Side-chain changes in a minibinder against a Chloroflexota ATP-binding protein

The target was an ATP-binding protein from Chloroflexota, possibly a single domain of it. Its site included an arginine-rich helix near the N terminus and a separate stretch of strand, loop and helix bearing histidines and methionines.

Target sequence: MPGNLRGQLEEARRRREVEQREFERQQAALHNGDIARGVHQRILIVGPCASGKSALVEALRQQGYNAHSAAQEHSHVKTMWLMNKPSHLIYLEVGIEAIKRRRNISWGAEYLQEENLRLAHARVHADCIINTDNLTPEQVVARALTFLHEAGLRE

Starting binder, a helical protein of 78 residues: NLPPLPEEEADAYAEIQLEYLEEAERLIEEVRRKGRDVSEMERELREMLRFIRRFLEKKDMESFNEVRRYYEELERLA

A model of the two together, with the target as the first chain:
Amino acid sequence: MPGNLRGQLEEARRRREVEQREFERQQAALHNGDIARGVHQRILIVGPCASGKSALVEALRQQGYNAHSAAQEHSHVKTMWLMNKPSHLIYLEVGIEAIKRRRNISWGAEYLQEENLRLAHARVHADCIINTDNLTPEQVVARALTFLHEAGLRE
Amino acid sequence: NLPPLPEEEADAYAEIQLEYLEEAERLIEEVRRKGRDVSEMERELREMLRFIRRFLEKKDMESFNEVRRYYEELERLA
């Protein structure tokens, strides 16, 4: 095993576990009235490569939401996204033809199928599913905001 | 050229790489137990580890994509 590579990766796992515990503490404090209520809920965005996750996260953060993405499409643990402990899950769908238009890629439908398999558990549990094939990034943001407003997270 | 991933995102991708490493090691042992030659898989693992080191230094998606590519090839060889 090279040097301390495994140790550094394990530290990253531990840091994420600490962040999850801090999130849980903040949620418990909201129930006890220890901190002011606000947008503390964690909104998780998942989807295949080229689905626009990063752009949506950035746009939602600019609107004040506690938005994050997870690399579920790369995980062989189908339920990895649950470690993020999101209150709401937004799933971005994309088809292979849209990916080809957006990216100069050398991989094909088999890769997308594999990513979709890794995402299957998240897909079934998503609170909002946005098919991005024929939407601009601005339209994707608008759909996500509509969902979040209907869910009562921000006004 | 691109800026490093923010710490939270970098940690998420590091966690995926730990999953790849754990599964790669499991697959190599499985193949070895069956009496098959694991030399090719071990070569892919060494390349994977090289790019994991690069990712930990640079926190860049290019390094992560190389780790994924080598993991996928190792998995195919199993």
């Amino acid at each position: 095993m090279p040097g301390n590579l495994r140790g550094q990766l394990e530290e990253a796992r531990r840091r994420r576990e600490v962040e999850q515990r801090e999130f849980e503490r903040q949620q418990a404090a909201l129930h006890n009235g220890d901190i002011a209520r606000g947008v503390h809920q964690r909104i998780l965005i998942v989807g295949p490569c080229a689905s626009g996750k990063s752009a949506l996260v950035e746009a939602l953060r600019q609107q004040g939401y506690n938005a994050h993405s997870a690399a579920q499409e790369h995980s062989h643990v189908k339920t990895m996204w649950l470690m993020n402990k999101p209150s709401h899950l937004i799933y971005l769908e994309v088809g292979i033809e849209a990916i080809k238009r957006r990216r100069n890629i050398s991989w094909g439908a088999e890769y997308l199928q594999e990513e979709n398999l890794r995402l299957a558990h998240a897909r079934v549990h998503a609170d909002c599913i946005i098919n991005t094939d024929n939407l601009t990034p601005e339209q994707v943001v608008a759909r996500a905001l509509t969902f979040l407003h209907e869910a009562g997270l921000r006004e | 050229n691109l800026p490093p991933l923010p710490e939270e995102e970098a940690d998420a991708y590091a966690e995926i790489q730990l999953e790849y490493l754990e599964e790669a090691e499991r697959l190599i042992e499985e193949v070895r137990r069956k009496g098959r030659d694991v030399s090719e898989m071990e070569r892919e693992l060494r390349e994977m580890l090289r790019f994991i080191r690069r990712f930990l230094e640079k926190k860049d998606m290019e390094s992560f994509n190389e780790v994924r590519r080598y993991y996928e090839e190792l998995e195919r060889l199993a």

All structures were models, and every effect on binding was predicted from them, not measured. Each trial changed the binder and was compared with the parent sequence, the best design up to that point.

Trial 1, I52K/R53H, was computed to be unfavorable. In the binder's second helix, I52 had rested against target L9 and R53 against target L5. The variant could not be placed reliably. Lysine may have been too polar for these leucines, although its effect could not be separated from the histidine's.

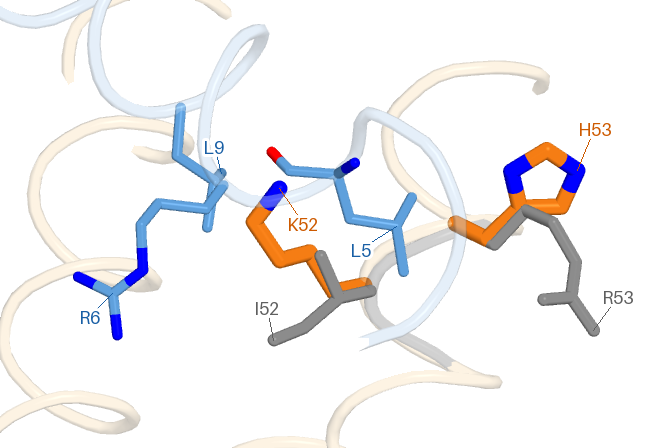
I52K/R53H laid onto the parent's pose near target L5, R6 and L9, with old side chains gray, new ones orange and target residues blue. In every panel, a dashed line is a polar contact in that particular model; the text goes by what most predictions agree on, which may be fewer bonds.

In trial 2, L21Y weakened predicted binding. The leucine, in the binder's first helix, had packed against target M1 and R6, and no dependable pose emerged with tyrosine. The larger ring perhaps fitted poorly in this parent sequence.

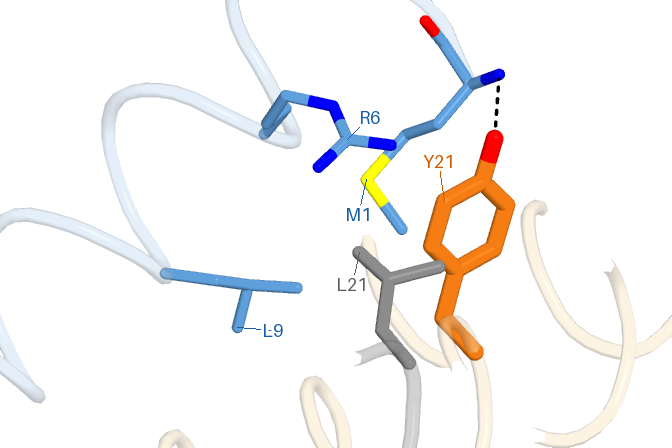
L21Y beside target M1, R6 and L9.

Predicted binding was weaker for D11K/A14L/E23K in trial 3. Binder D11 had lain against target A12, R15 and R16, forming a salt bridge with R15, while the other two positions made little or no contact. The variant's placement was uncertain. A positive charge among arginines was a plausible cause.

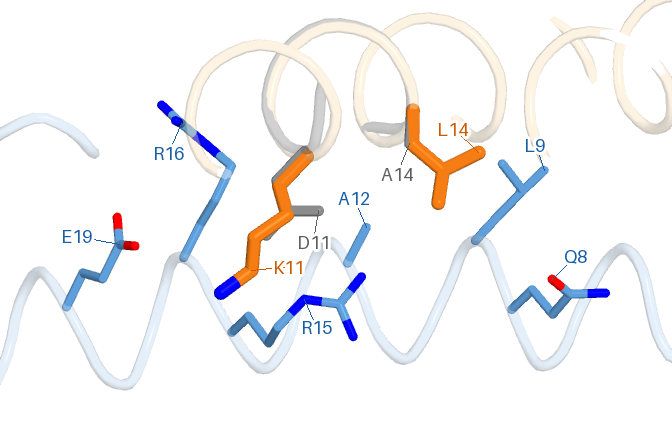
D11K and A14L laid onto the parent's pose near target L9, A12, R15 and R16.

Trial 4 combined E15N/L56I/E72Q and was computed to be unfavorable. Binder E15 had paired with target R16 and binder E72 with target R118, while binder L56 had covered target L5, Q8 and L9. Neutral amides cannot form salt bridges, which may explain why no convincing complex was found.

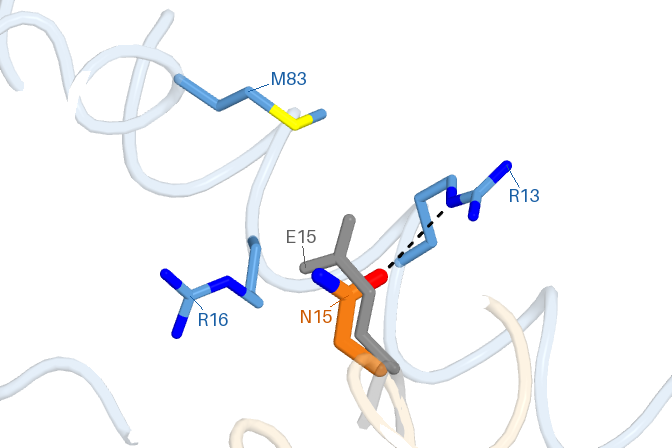
E15N with target R13, R16 and M83.

With Y20Q/L21Y/L56Q, trial 5 gave weaker predicted binding. Binder Y20 had hydrogen-bonded to the backbone of target H74, and the two leucines had packed against the target's N-terminal end. The pose was unresolved. Since L21Y alone had already done this, the glutamines' role remained unknown.

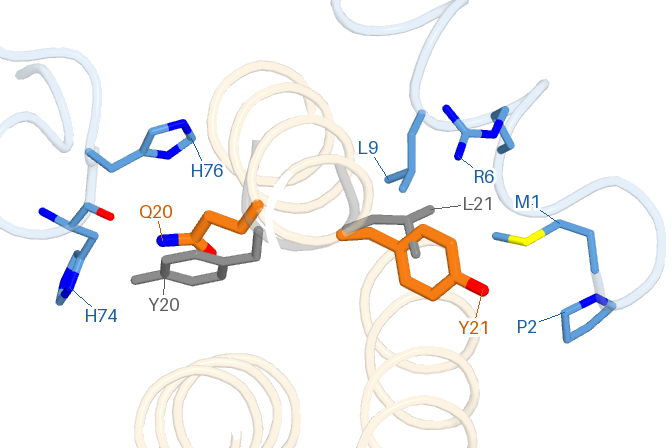
Y20Q and L21Y laid onto the parent's pose near target M1, R6, H74 and H76.

The changes in trial 6, L18Q/R53K, were computed to be unfavorable. Binder L18 had nestled against target L9, E10 and R13, and the variant lacked a trustworthy pose. Lysine kept the charge at binder position 53, so the lost hydrophobic side chain at 18 was the likelier cause.

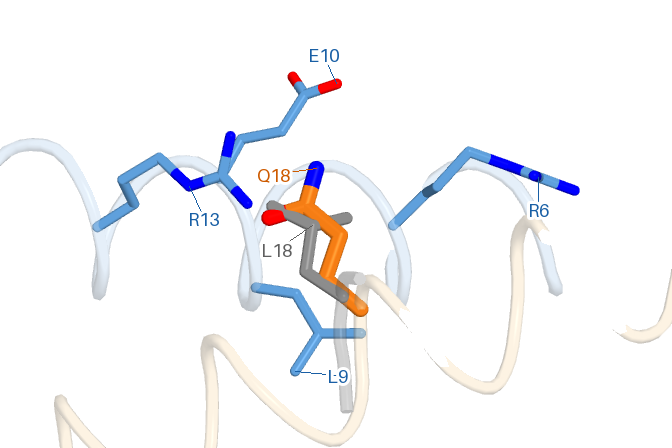
L18Q among target R6, L9, E10 and R13.

Trial 7, I16Q/R68H, strengthened predicted binding. The binder shifted on the target: its position 16 moved from target A71, S75 and M80 to M83, and its position 68, in the third helix, from target H74 to V77. Binder L2 now reached target H74, binder E9 met target A70, and binder Y13 hydrogen-bonded to the backbone of target A71, though binder E72 lost its salt bridge. Removing an arginine that had sat near target R118 may have relieved repulsion, but neither change was tested alone. Both entered the parent sequence.

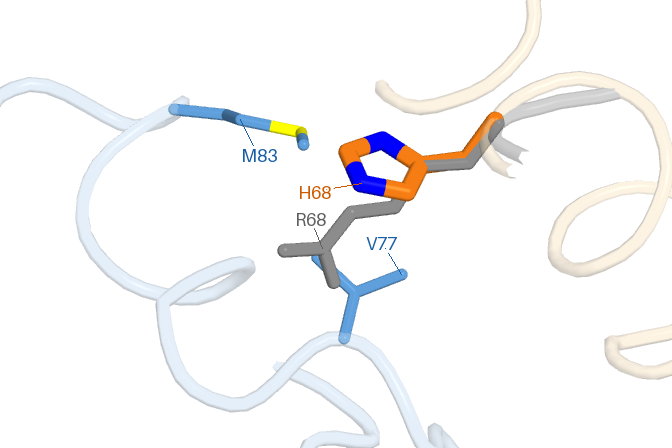
R68H near target V77 and M83, with the old binder laid onto the new pose.

In trial 8, E9Q/L56K made predicted binding much weaker. Binder E9 had packed on target A70 and hydrogen-bonded to the backbone of A71. Glutamine is a weaker hydrogen-bond acceptor than glutamate, and lysine at 56 brought charge to a patch of target leucines. Either could explain the lack of a reliable pose.

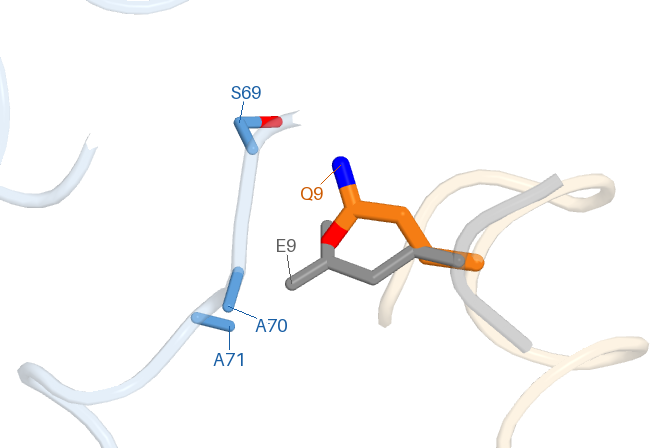
E9Q laid onto the parent's pose beside target S69, A70 and A71.

The single change L18H in trial 9 was computed to be unfavorable. Histidine still touched target L9 and E10 but no longer R13, and binder E15 and E22 lost their salt bridges to that arginine. Together with trial 6, this suggested that a polar side chain suited this spot less well than leucine.

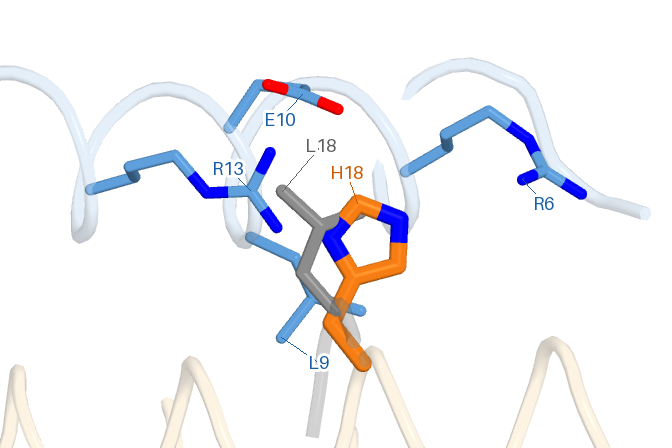
L18H with target R6, L9, E10 and R13.

Predicted binding was weaker in trial 10, with D11E/L56I/F64H. Binder E11 and I56 preserved their predecessors' contacts, and binder Q17 gained one with target L9. In the third helix, however, binder F64 had packed on target M80 and M83, whereas histidine only grazed M80. The loss of this hydrophobic packing was the most visible explanation.

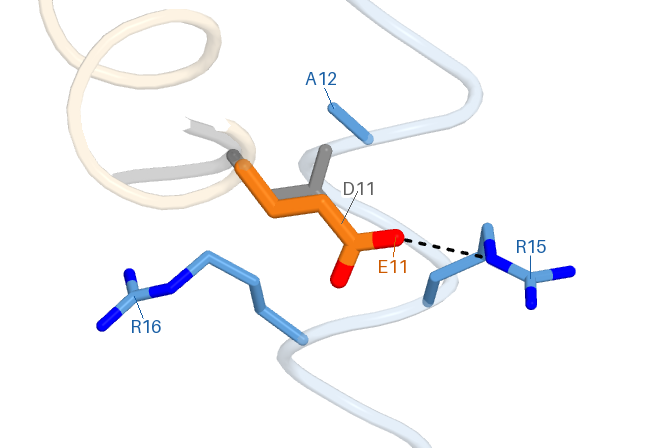
D11E facing target A12, R15 and R16.

Trial 11, R53N/F64V, was also computed to be unfavorable. Binder R53 had leaned on target P2, while the shorter asparagine merely brushed target L5. Valine at 64 made no lasting contact. Both substitutions at 64 thus suggested that the target methionines favored a large nonpolar partner, though neither was isolated.

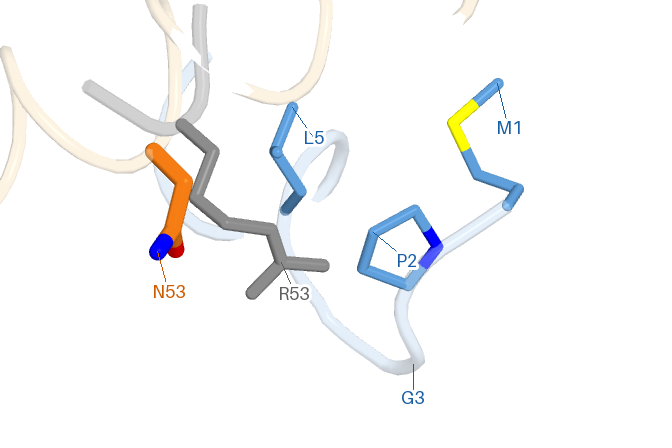
R53N near target M1, P2, G3 and L5.

For E9K/N65L in trial 12, predicted binding was far weaker. Binder N65 had hydrogen-bonded to target S75 and packed on S75 and H76. Leucine has no polar side-chain group, and lysine could not accept a hydrogen bond as binder E9 could. The variant had no credible pose, possibly because both polar anchors were gone.

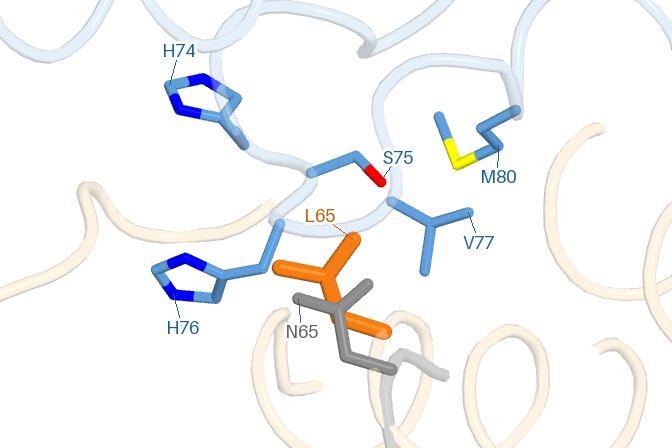
N65L beside target H74, S75, H76, V77 and M80.

Trial 13, E7Q/A14M/L21Y, was computed to be favorable. Binder A14 had scarcely reached target L9 and A12, whereas methionine packed on both. Binder Y21 traded the leucine's contact with target R6 for packing on target M1 and a hydrogen bond to its backbone. Binder Q7 only skimmed target R15. Elsewhere, binder E22 gained a salt bridge to target R6, while binder Y13 lost its hydrogen bond. Methionine filling a gap was a plausible benefit, but the credit could not be divided. All three changes were kept, including the tyrosine that had been unfavorable in an earlier background.

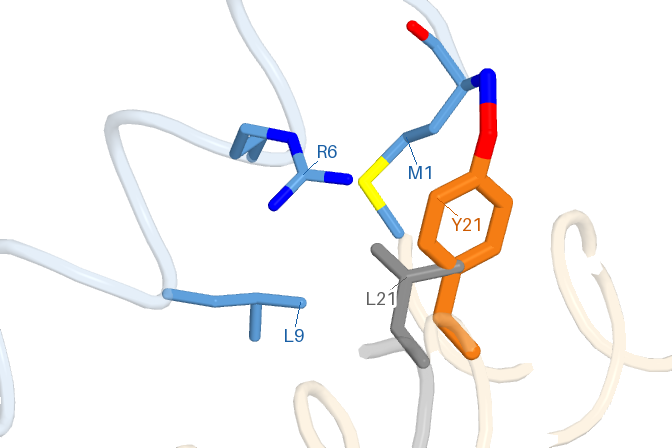
L21Y against target M1, R6 and L9.

In trial 14, Y13K/Q16R greatly weakened predicted binding. Binder Y13 had packed on target M80 and M83, and binder Q16 on target M83. The variant could not be positioned with confidence, probably because positive charges were poor partners for these nonpolar side chains.

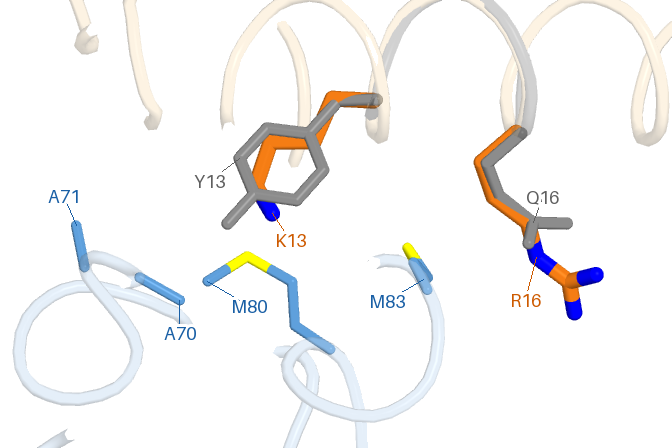
Y13K/Q16R laid onto the parent's pose near target A70, A71, M80 and M83.

Trial 15 changed only A12V, and predicted binding was stronger. The binder's alanine had hardly touched target R16 and M83, while valine packed against both and against target N84. Its extra methyl groups apparently filled spare room where the two parts of the site met. The valine was carried forward.

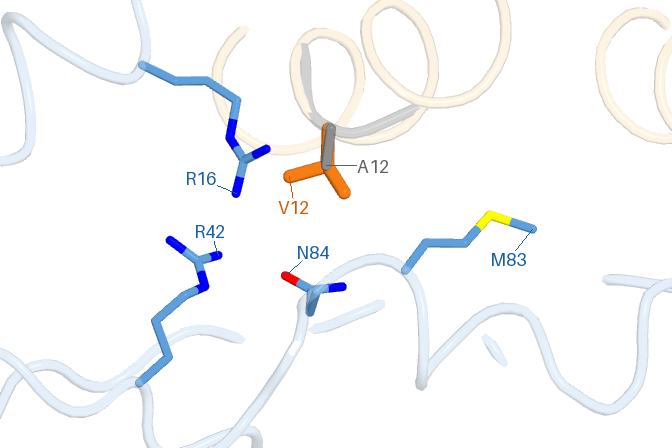
A12V among target R16, R42, M83 and N84.

V31A/V67A, in trial 16, was computed to be favorable. Neither binder position held a steady contact with the target before or after, so direct contacts did not explain the gain. Binder L49 moved from target M1 to L5, binder N65 gained a hydrogen bond to the backbone of target H74, and binder Y21 lost its bond to target M1. The alanines may have altered how the binder's helices settled, and both joined the parent sequence.

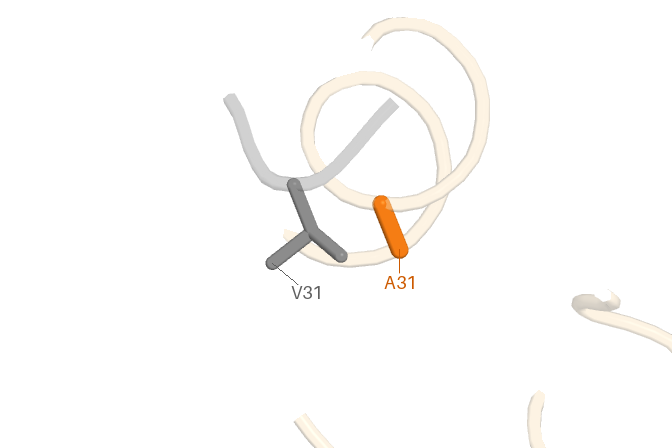
V31A, with no target residue close enough to be drawn.

Predicted binding was much weaker with E8M/Y13L in trial 17. Binder E8 had formed a salt bridge with target R61 and a hydrogen bond with target H68, despite lying near the like-charged target E19. Methionine gave these up to pack on target R15, R16 and E19. Leucine at 13 kept target M80 but lost M83. The new packing apparently could not replace the polar bonds and the aromatic ring.

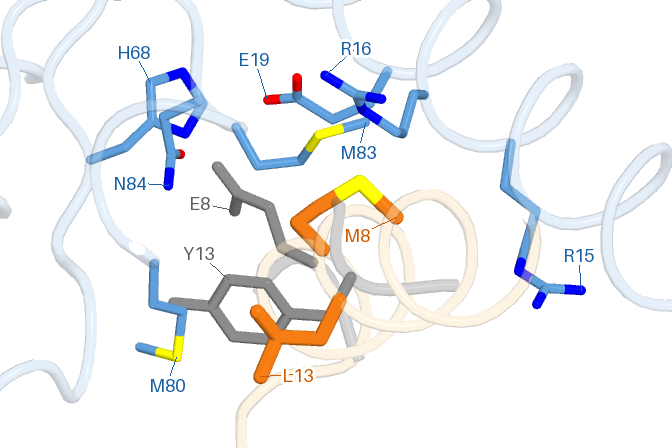
E8M/Y13L with target R15, R16, E19, H68, M80 and M83.

The best design overall came from trial 16 and carried E7Q/A12V/A14M/I16Q/L21Y/V31A/V67A/R68H. Its modelled interface was confident, and its predicted binding was far stronger than that of the starting binder.

Final sequence: NLPPLPQEEADVYMEQQLEYYEEAERLIEEARRKGRDVSEMERELREMLRFIRRFLEKKDMESFNEAHRYYEELERLA

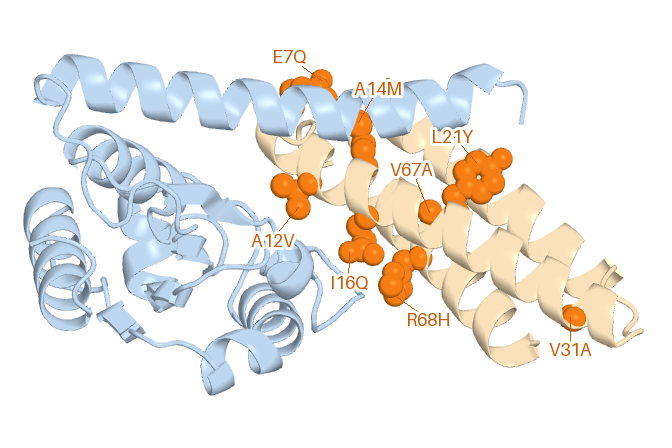
The whole final complex, with the target pale blue, the binder pale orange and side chains that differ from the start as orange spheres.

The predictions favored a binder with two hydrophobic patches. Binder M14, L18, L49, I52 and L56 covered the surface around target L5, L9 and A12. Binder V12, Y13, M61 and F64 covered target M80 and M83, with binder Q16 and H68 alongside. A modestly larger nonpolar side chain helped at 12, and aromatic rings appeared preferable at 13 and 64.

Around these patches, the models favored acidic partners for the target's arginines: binder E8 for target R61, D11 for target R15, E15 for target R13 and R16, and E22 and E25 for target R6. Binder E9 and N65 supplied hydrogen bonds to the target's backbone at A71, H74 and H76.

The predictions argued against positive charges at binder positions 9, 11, 13, 16, 52 and 56, polar replacements for L18, smaller side chains at 13 and 64, and removal of the polar anchors at 8, 9 and 65. Most of these lessons came from combined changes, so the evidence was most direct for valine at 12 and leucine at 18.